The target was the PTS system glucose-specific IIA component from Breznakia.

Target sequence: MLFKRSQKNEIYAPVDGIYVKQELINDPTYATTIMGVGCGVRPANNIVKSPVDGEIMMVFPTGHAVGLKRKDGVEILIHIGIDTVNLQGKGFTTLVKQGDKVNVGAELVRFDQEIIKQNDLDPTVIVIFTNTNGHEITLHNESESITTRDVIADVK

Starting minibinder: EEEELAARVKDLIEYFAKKYGVEVDEKQRSFLTYLVRVAVKVAKELEDEDEEEIVERIFLALFR

Backbone model:
């Protein structure tokens, strides 16, 4: 049935790790809401997965950033690490391309956080809701330790 | 008008790409389009704010 699947209002964590409140992200722009509300995850592993069912809007050539859009028009930016464009793609493997349709849990980017750390960079994975499309985003922050099966936000 | 804002934002992004030594070629077209969309949205929401400063902050955030 074409309309049997309801649009999920739950946004999942993009990587296993430790939840980071937005204001504690060590970046002067992402730590504010200028680009949208969001949060971070200090990663415990090396694979970024889709937090949503949606479409890949953008993959940065170095692999450190991916933009996604849900069917309801909500857009999400995932930024892997801080200053990680400086690695010029070293340690990053993109597994998707612009236009790909993905479900929650789809593997998007494999990254080597040891390479990030060896270059004295912060590996925190940042999630920003760059376009709410008139929806209300409610962030969850009840657990410090999270996995990609945990909900980090609701869309209303 | 929104077309005028989008044109100004695109010009600023090209200026900052040059300023920060970021090469912009055809392979990078989709993320430039994405960057312009994000910057226009933010600039619209922050009325009377310094448009140039806002676009620079967004440019640097995405290119870090």

All structures and outcomes here were computed, and none was measured.

## Step 1: position 31

The predicted effect of swapping the binder's phenylalanine 31 to tyrosine was neutral, so the starting design remained the parent, the best design so far. On helix 2, Phe31 had rested against the target's Met58, Phe60 and Pro61. Tyr31 kept only Met58, but other binder residues picked up the remaining partners, perhaps compensating.

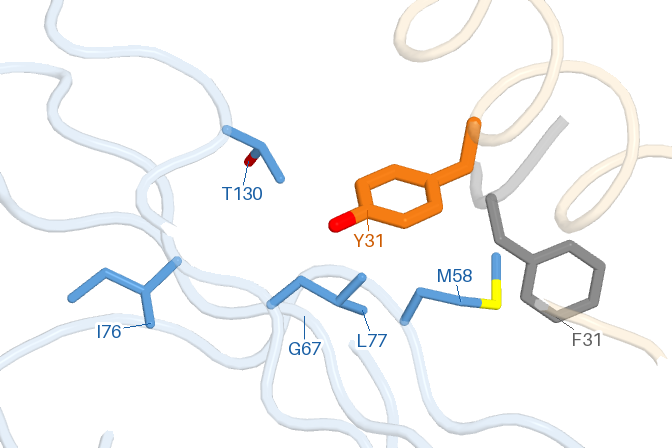
Phenylalanine 31 to tyrosine near target Met58 and Leu77, with the old side chain gray, the new orange and target residues blue. In every panel, a dashed line is a polar contact in that particular model; the description keeps to bonds found in a majority of the models.

## Step 2: positions 41, 58 and 62

The variant with lysine 41 to threonine, isoleucine 58 to lysine and leucine 62 to isoleucine showed greatly reduced predicted binding. It could not be docked reliably. Lys41 had hydrogen-bonded to the target's Thr130 backbone, while Ile58 and Leu62, on helix 3, had covered target Met35. A charge on that greasy surface may have been costly.

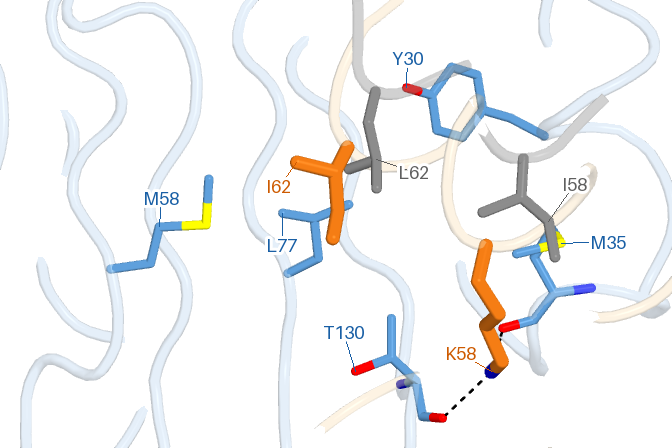
Leucine 62 to isoleucine and isoleucine 58 to lysine, near target Met35 and Leu77.

## Step 3: positions 31, 34, 45 and 62

Together, phenylalanine 31 to tryptophan, tyrosine 34 to methionine, glutamate 45 to arginine and leucine 62 to phenylalanine produced tighter predicted binding, giving a new parent. Met34 kept the target's Met58 and Leu77 and added Gly67 and Thr130. Arg45 hydrogen-bonded to the backbone of target Ile34, where glutamate had made no lasting contact. Trp31 and Phe62 largely retained their predecessors' hydrophobic partners. No single swap could be credited.

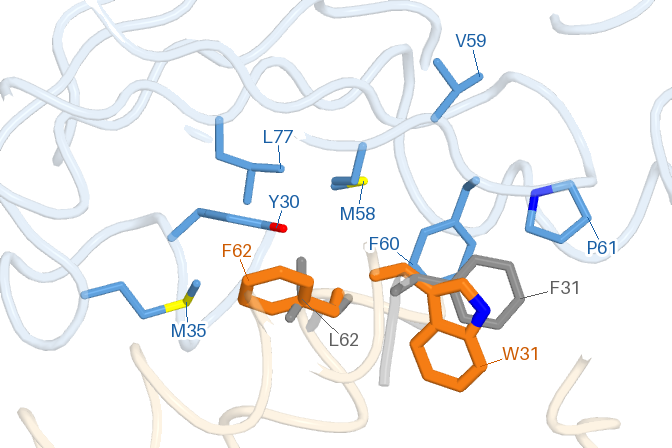
Leucine 62 to phenylalanine and phenylalanine 31 to tryptophan, near target Met35, Met58, Phe60 and Leu77.

## Step 4: position 37

With arginine 37 to serine, predicted affinity fell far below the parent's. Arg37 had formed a salt bridge from helix 2 to the target's Glu75. Serine has neither the reach nor the charge for that, which probably explained why no dependable pose emerged.

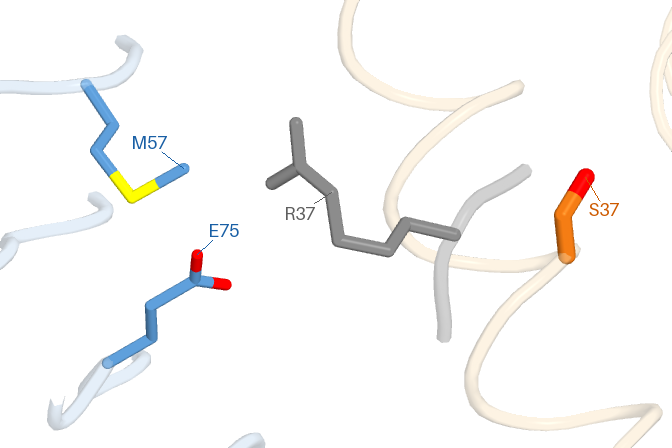
Arginine 37 to serine, overlaid on the parent's pose near target Met57 and Glu75.

## Step 5: position 61

Carrying alanine 61 to aspartate, the binder formed a much weaker modelled interaction, with no settled pose. Ala61 had nestled against the target's Thr29 and Tyr30, its backbone hydrogen-bonded to Tyr30 and His79. Aspartate probably crowded this close approach and brought negative charge near target Asp27.

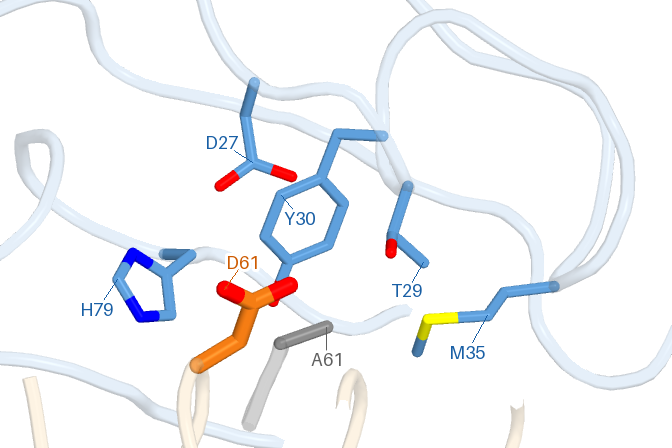
Alanine 61 to aspartate, overlaid on the parent's pose near target Asp27, Thr29 and Tyr30.

## Step 6: positions 37, 41, 42 and 57

Here arginine 37 to asparagine, lysine 41 to arginine, valine 42 to isoleucine and arginine 57 to lysine lowered predicted binding. Asn37 let go of the target's Glu75, but Arg41 took over the salt bridge, perhaps preserving the pose. Ile42 added target Met35, whereas Lys57 merely grazed Thr29, losing the arginine's hydrogen bonds to target Pro28 and Thr29.

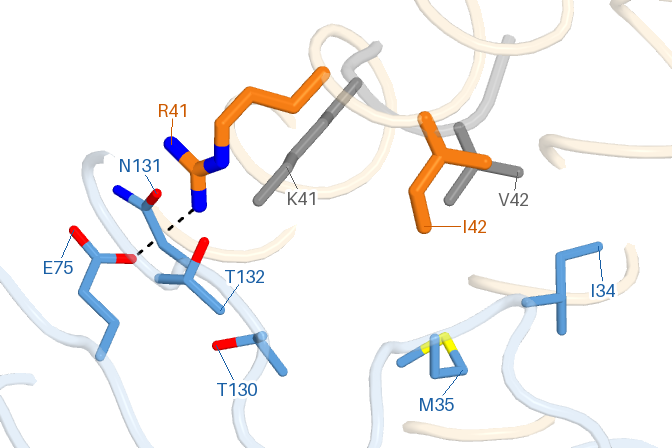
Lysine 41 to arginine and valine 42 to isoleucine, near target Ile34, Met35 and Glu75.

## Step 7: positions 28, 38 and 62

The predicted effect of glutamine 28 to leucine, valine 38 to glycine and phenylalanine 62 to glycine was a large reduction, with the placement left uncertain. Gln28 had touched the target's Pro61, Val38 its Met35 and Thr130, and Phe62 its Met35 and Leu77. The glycines likely emptied the hydrophobic centre and loosened both helices.

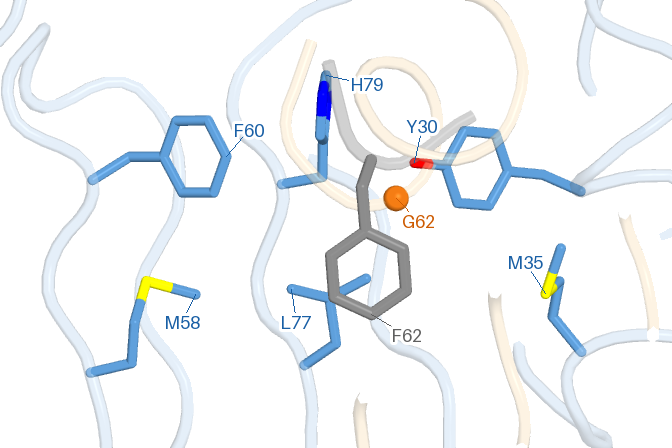
Phenylalanine 62 to glycine, near target Met35, Phe60 and Leu77.

## Step 8: positions 34, 62 and 63

The variant with methionine 34 to glutamine, phenylalanine 62 to lysine and phenylalanine 63 to asparagine showed far poorer predicted binding. No convincing complex formed. Met34 and Phe62 had shared the target's Leu77, and Phe63 had leaned on its Val85. Polar replacements would presumably give up water for little return there.

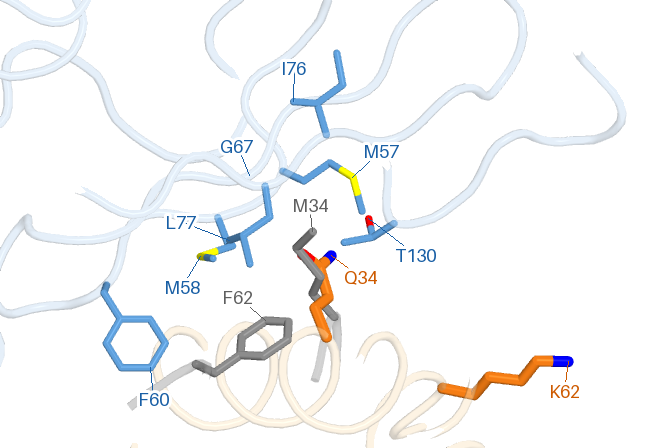
Methionine 34 to glutamine and phenylalanine 62 to lysine, overlaid on the parent's pose near target Met58 and Leu77.

## Step 9: positions 37, 45 and 63

Arginine 37 to histidine, arginine 45 to lysine and phenylalanine 63 to methionine produced much weaker predicted binding and no reliable pose. The arginines had held the target's Glu75 and Ile34 backbone, and Phe63 its Val85. Histidine, short and mostly neutral, probably could not sustain the salt bridge, though the other swaps may have contributed.

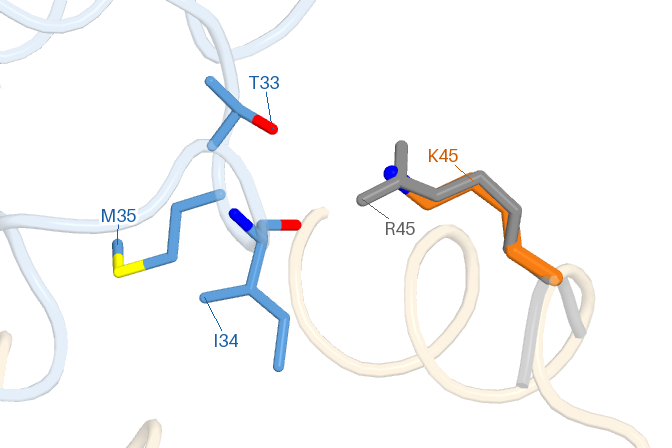
Arginine 45 to lysine, overlaid on the parent's pose near target Ile34.

## Step 10: positions 30, 31, 61 and 64

With serine 30 to isoleucine, tryptophan 31 to valine, alanine 61 to threonine and arginine 64 to histidine, predicted affinity dropped steeply. The binder found no clear position. Ser30 and Trp31 had both touched the target's Met58, and Ala61 its Tyr30. The terminal Arg64 had paired with target Asp27 and Asp83, a role histidine would probably fill poorly.

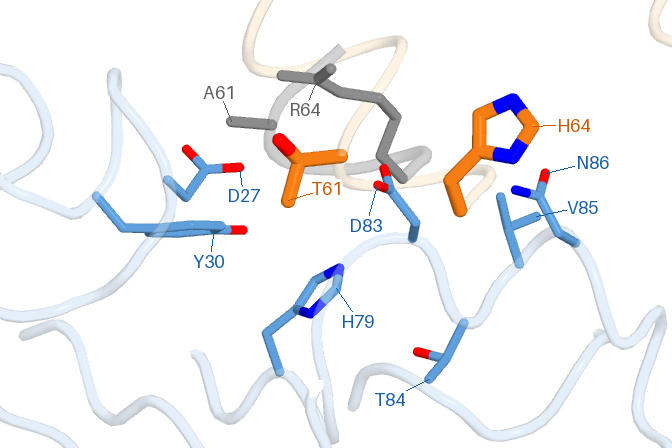
Arginine 64 to histidine and alanine 61 to threonine, overlaid on the parent's pose near target Asp27, Tyr30 and Asp83.

## Step 11: position 34

Carrying methionine 34 to phenylalanine, the binder formed a stronger modelled interaction and became the parent. The ring kept the target's Met58, Gly67 and Leu77 and traded Thr130 for Met57. Glycine leaves room on a strand's surface, and a flat, rigid ring plausibly filled it better than methionine.

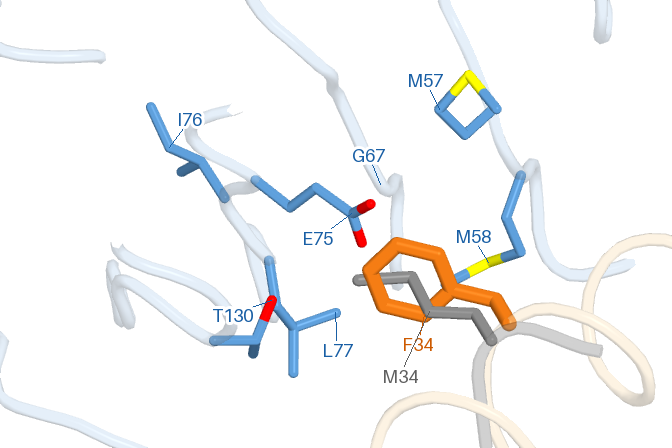
Methionine 34 to phenylalanine, near target Met57, Met58, Gly67 and Leu77.

## Step 12: positions 31, 38, 45 and 61

Here tryptophan 31 to valine, valine 38 to glutamine, arginine 45 to isoleucine and alanine 61 to tryptophan lowered predicted binding. The binder docked differently. Trp61 left the target's Thr29 and Tyr30 for the Gly67 patch that Phe34 had occupied, perhaps being too bulky for its old site. Val31 moved to target Met35, Gln38 to His64 and His79, and Ile45 to Gln88.

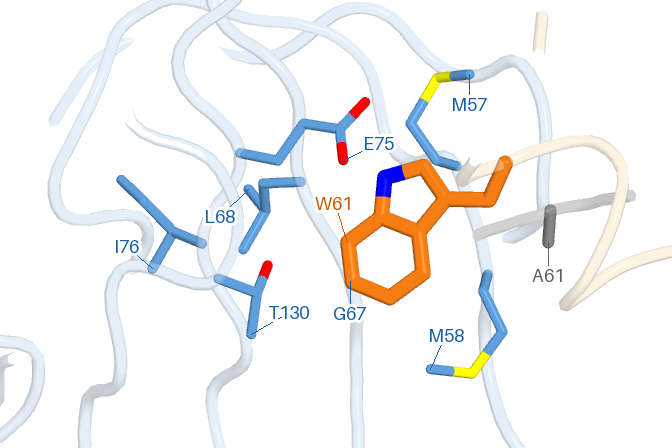
Alanine 61 to tryptophan, with the old binder laid onto the new pose near target Met58 and Gly67.

## Step 13: positions 30, 31, 37 and 62

The predicted effect of serine 30 to proline, tryptophan 31 to lysine, arginine 37 to methionine and phenylalanine 62 to histidine was a severe reduction. No trustworthy pose remained. The swaps removed the charge facing target Glu75 and made both contacts with target Phe60, from Trp31 and Phe62, more polar. Proline may also have disturbed helix 2.

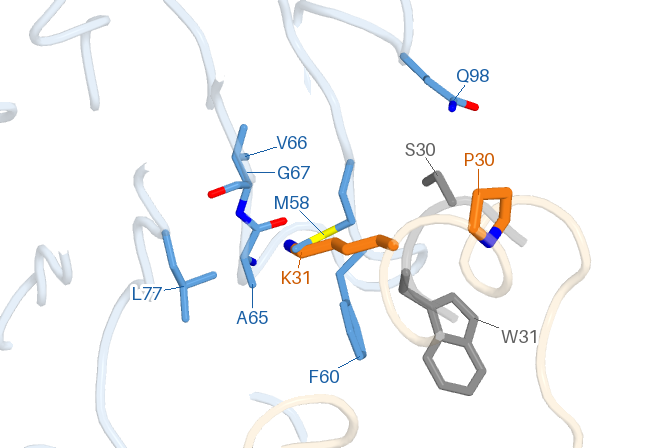
Tryptophan 31 to lysine and serine 30 to proline, overlaid on the parent's pose near target Met58, Phe60 and Gln98.

## Step 14: position 61

The alanine 61 to isoleucine variant showed sharply reduced predicted binding. Ile61 still touched the target's Thr29 and Tyr30 and added Met35, but its backbone hydrogen bond shifted from Tyr30 to His79. Binder Ser30 and Arg64 also lost bonds to the backbone of target Val59 and Asp83, respectively. The extra bulk seemingly kept the binder from seating properly.

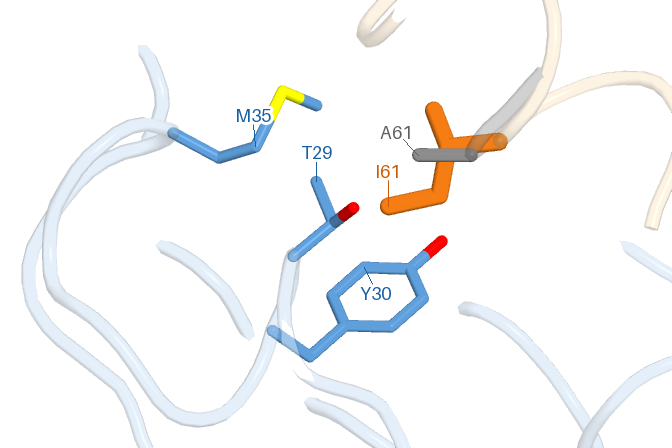
Alanine 61 to isoleucine, near target Thr29, Tyr30 and Met35.

## Step 15: positions 31, 34, 46 and 57

Tryptophan 31 to methionine, phenylalanine 34 to histidine, leucine 46 to phenylalanine and arginine 57 to tyrosine produced far weaker predicted binding, without a credible pose. Trp31 and Phe34 had covered the target's Met58, while Leu46 and Arg57 had touched its Ile34. Polar histidine on the hydrophobic patch was one plausible cause.

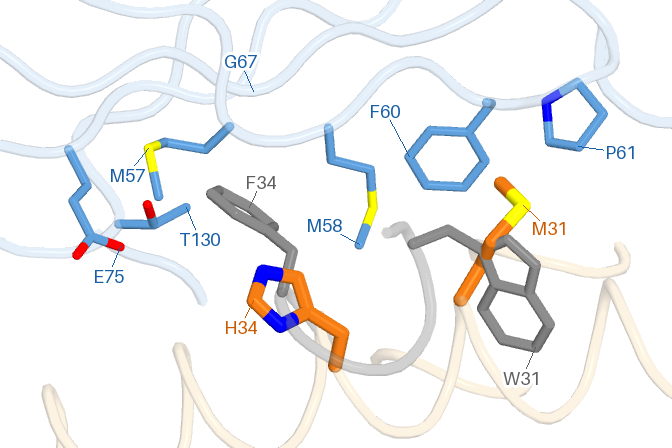
Phenylalanine 34 to histidine and tryptophan 31 to methionine, near target Met58, Phe60 and Gly67.

## Step 16: positions 30, 62 and 64

With serine 30 to aspartate, phenylalanine 62 to histidine and arginine 64 to glutamate, predicted affinity decreased greatly and the docking became uncertain. Ser30 had hydrogen-bonded to the target's Val59 backbone, and Phe62 had lain on its Met35, Phe60 and Leu77. Glu64 probably turned attraction to target Asp27 and Asp83 into repulsion.

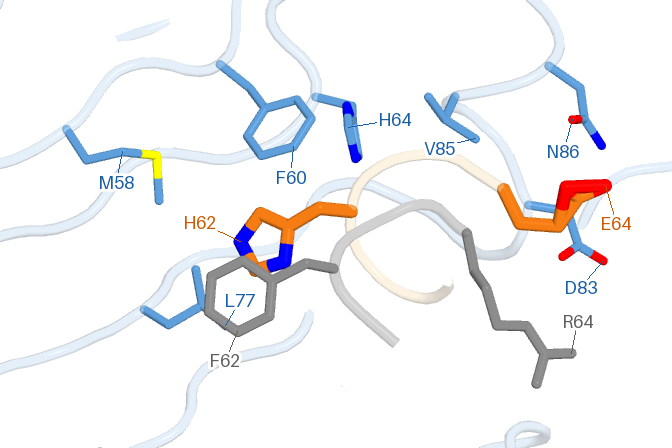
Phenylalanine 62 to histidine and arginine 64 to glutamate, overlaid on the parent's pose near target Phe60, Leu77 and Asp83.

## Step 17: positions 41, 61, 63 and 64

Carrying lysine 41 to leucine, alanine 61 to glycine, phenylalanine 63 to asparagine and arginine 64 to methionine, the binder formed a far weaker modelled interaction. Its position was unresolved. Lys41 had touched the target's Asn131, Ala61 its Tyr30 and Phe63 its Phe60. Losing Arg64's salt bridges along with neighbouring packing may have released the binder's tail.

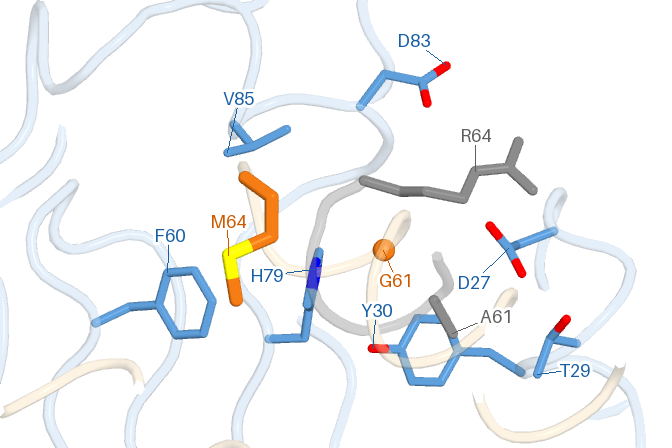
Arginine 64 to methionine and alanine 61 to glycine, overlaid on the parent's pose near target Asp27, Tyr30 and Asp83.

## Step 18: positions 35, 41 and 46

Here leucine 35 to valine, lysine 41 to arginine and leucine 46 to alanine raised predicted binding, and all were kept. Arg41 retained the target's Asn131, hydrogen-bonded to its Thr130 backbone and joined Arg37 on Glu75, rather than replacing it as in step 6. Val35 only brushed target Phe60, and Ala46 gave up Ile34. The arginine was the likeliest contributor, but was never tested alone.

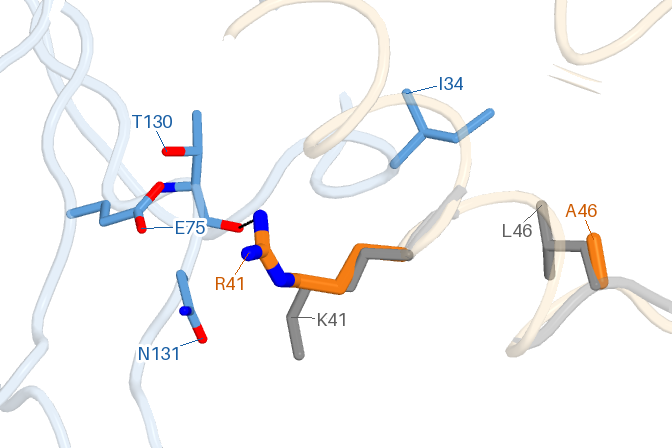
Lysine 41 to arginine and leucine 46 to alanine, near target Ile34, Glu75, Thr130 and Asn131.

## What the predictions favored

The best design combined steps 3, 11 and 18, and was predicted to bind far better than the start, with a confidently modelled interface.

Final sequence: EEEELAARVKDLIEYFAKKYGVEVDEKQRSWLTFVVRVAVRVAKRAEDEDEEEIVERIFLAFFR

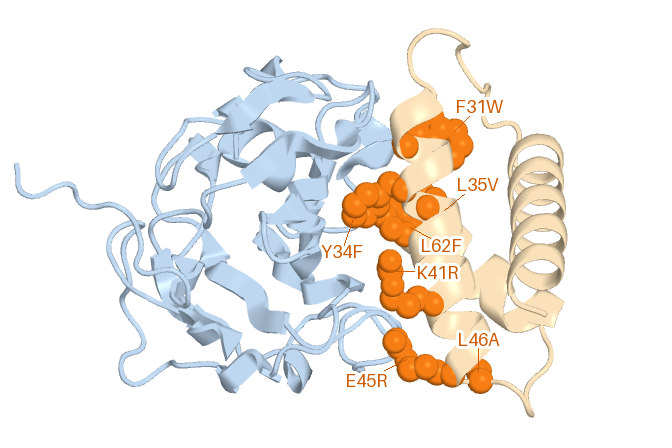
The final complex, with the target pale blue, the binder pale orange and side chains changed from the start as orange spheres.

The predictions favored a hydrophobic centre, with the binder's Trp31, Phe34, Ile58 and Phe62 covering the target's Met35, Met58, Phe60, Gly67 and Leu77. Phenylalanine at 34 was the only gain isolated by a single swap. Around this centre they favored arginines: binder 37 and 41 facing target Glu75, 45 at the Ile34 backbone, and 64 beside Asp27, with its own backbone bonded to target residues 83 to 85.

The clearest things to avoid were bulk or charge in place of the binder's Ala61 and loss of the salt bridge to target Glu75. Polar residues or glycine in the centre, and replacements for Arg64, also fared badly in the predictions, though always alongside other swaps.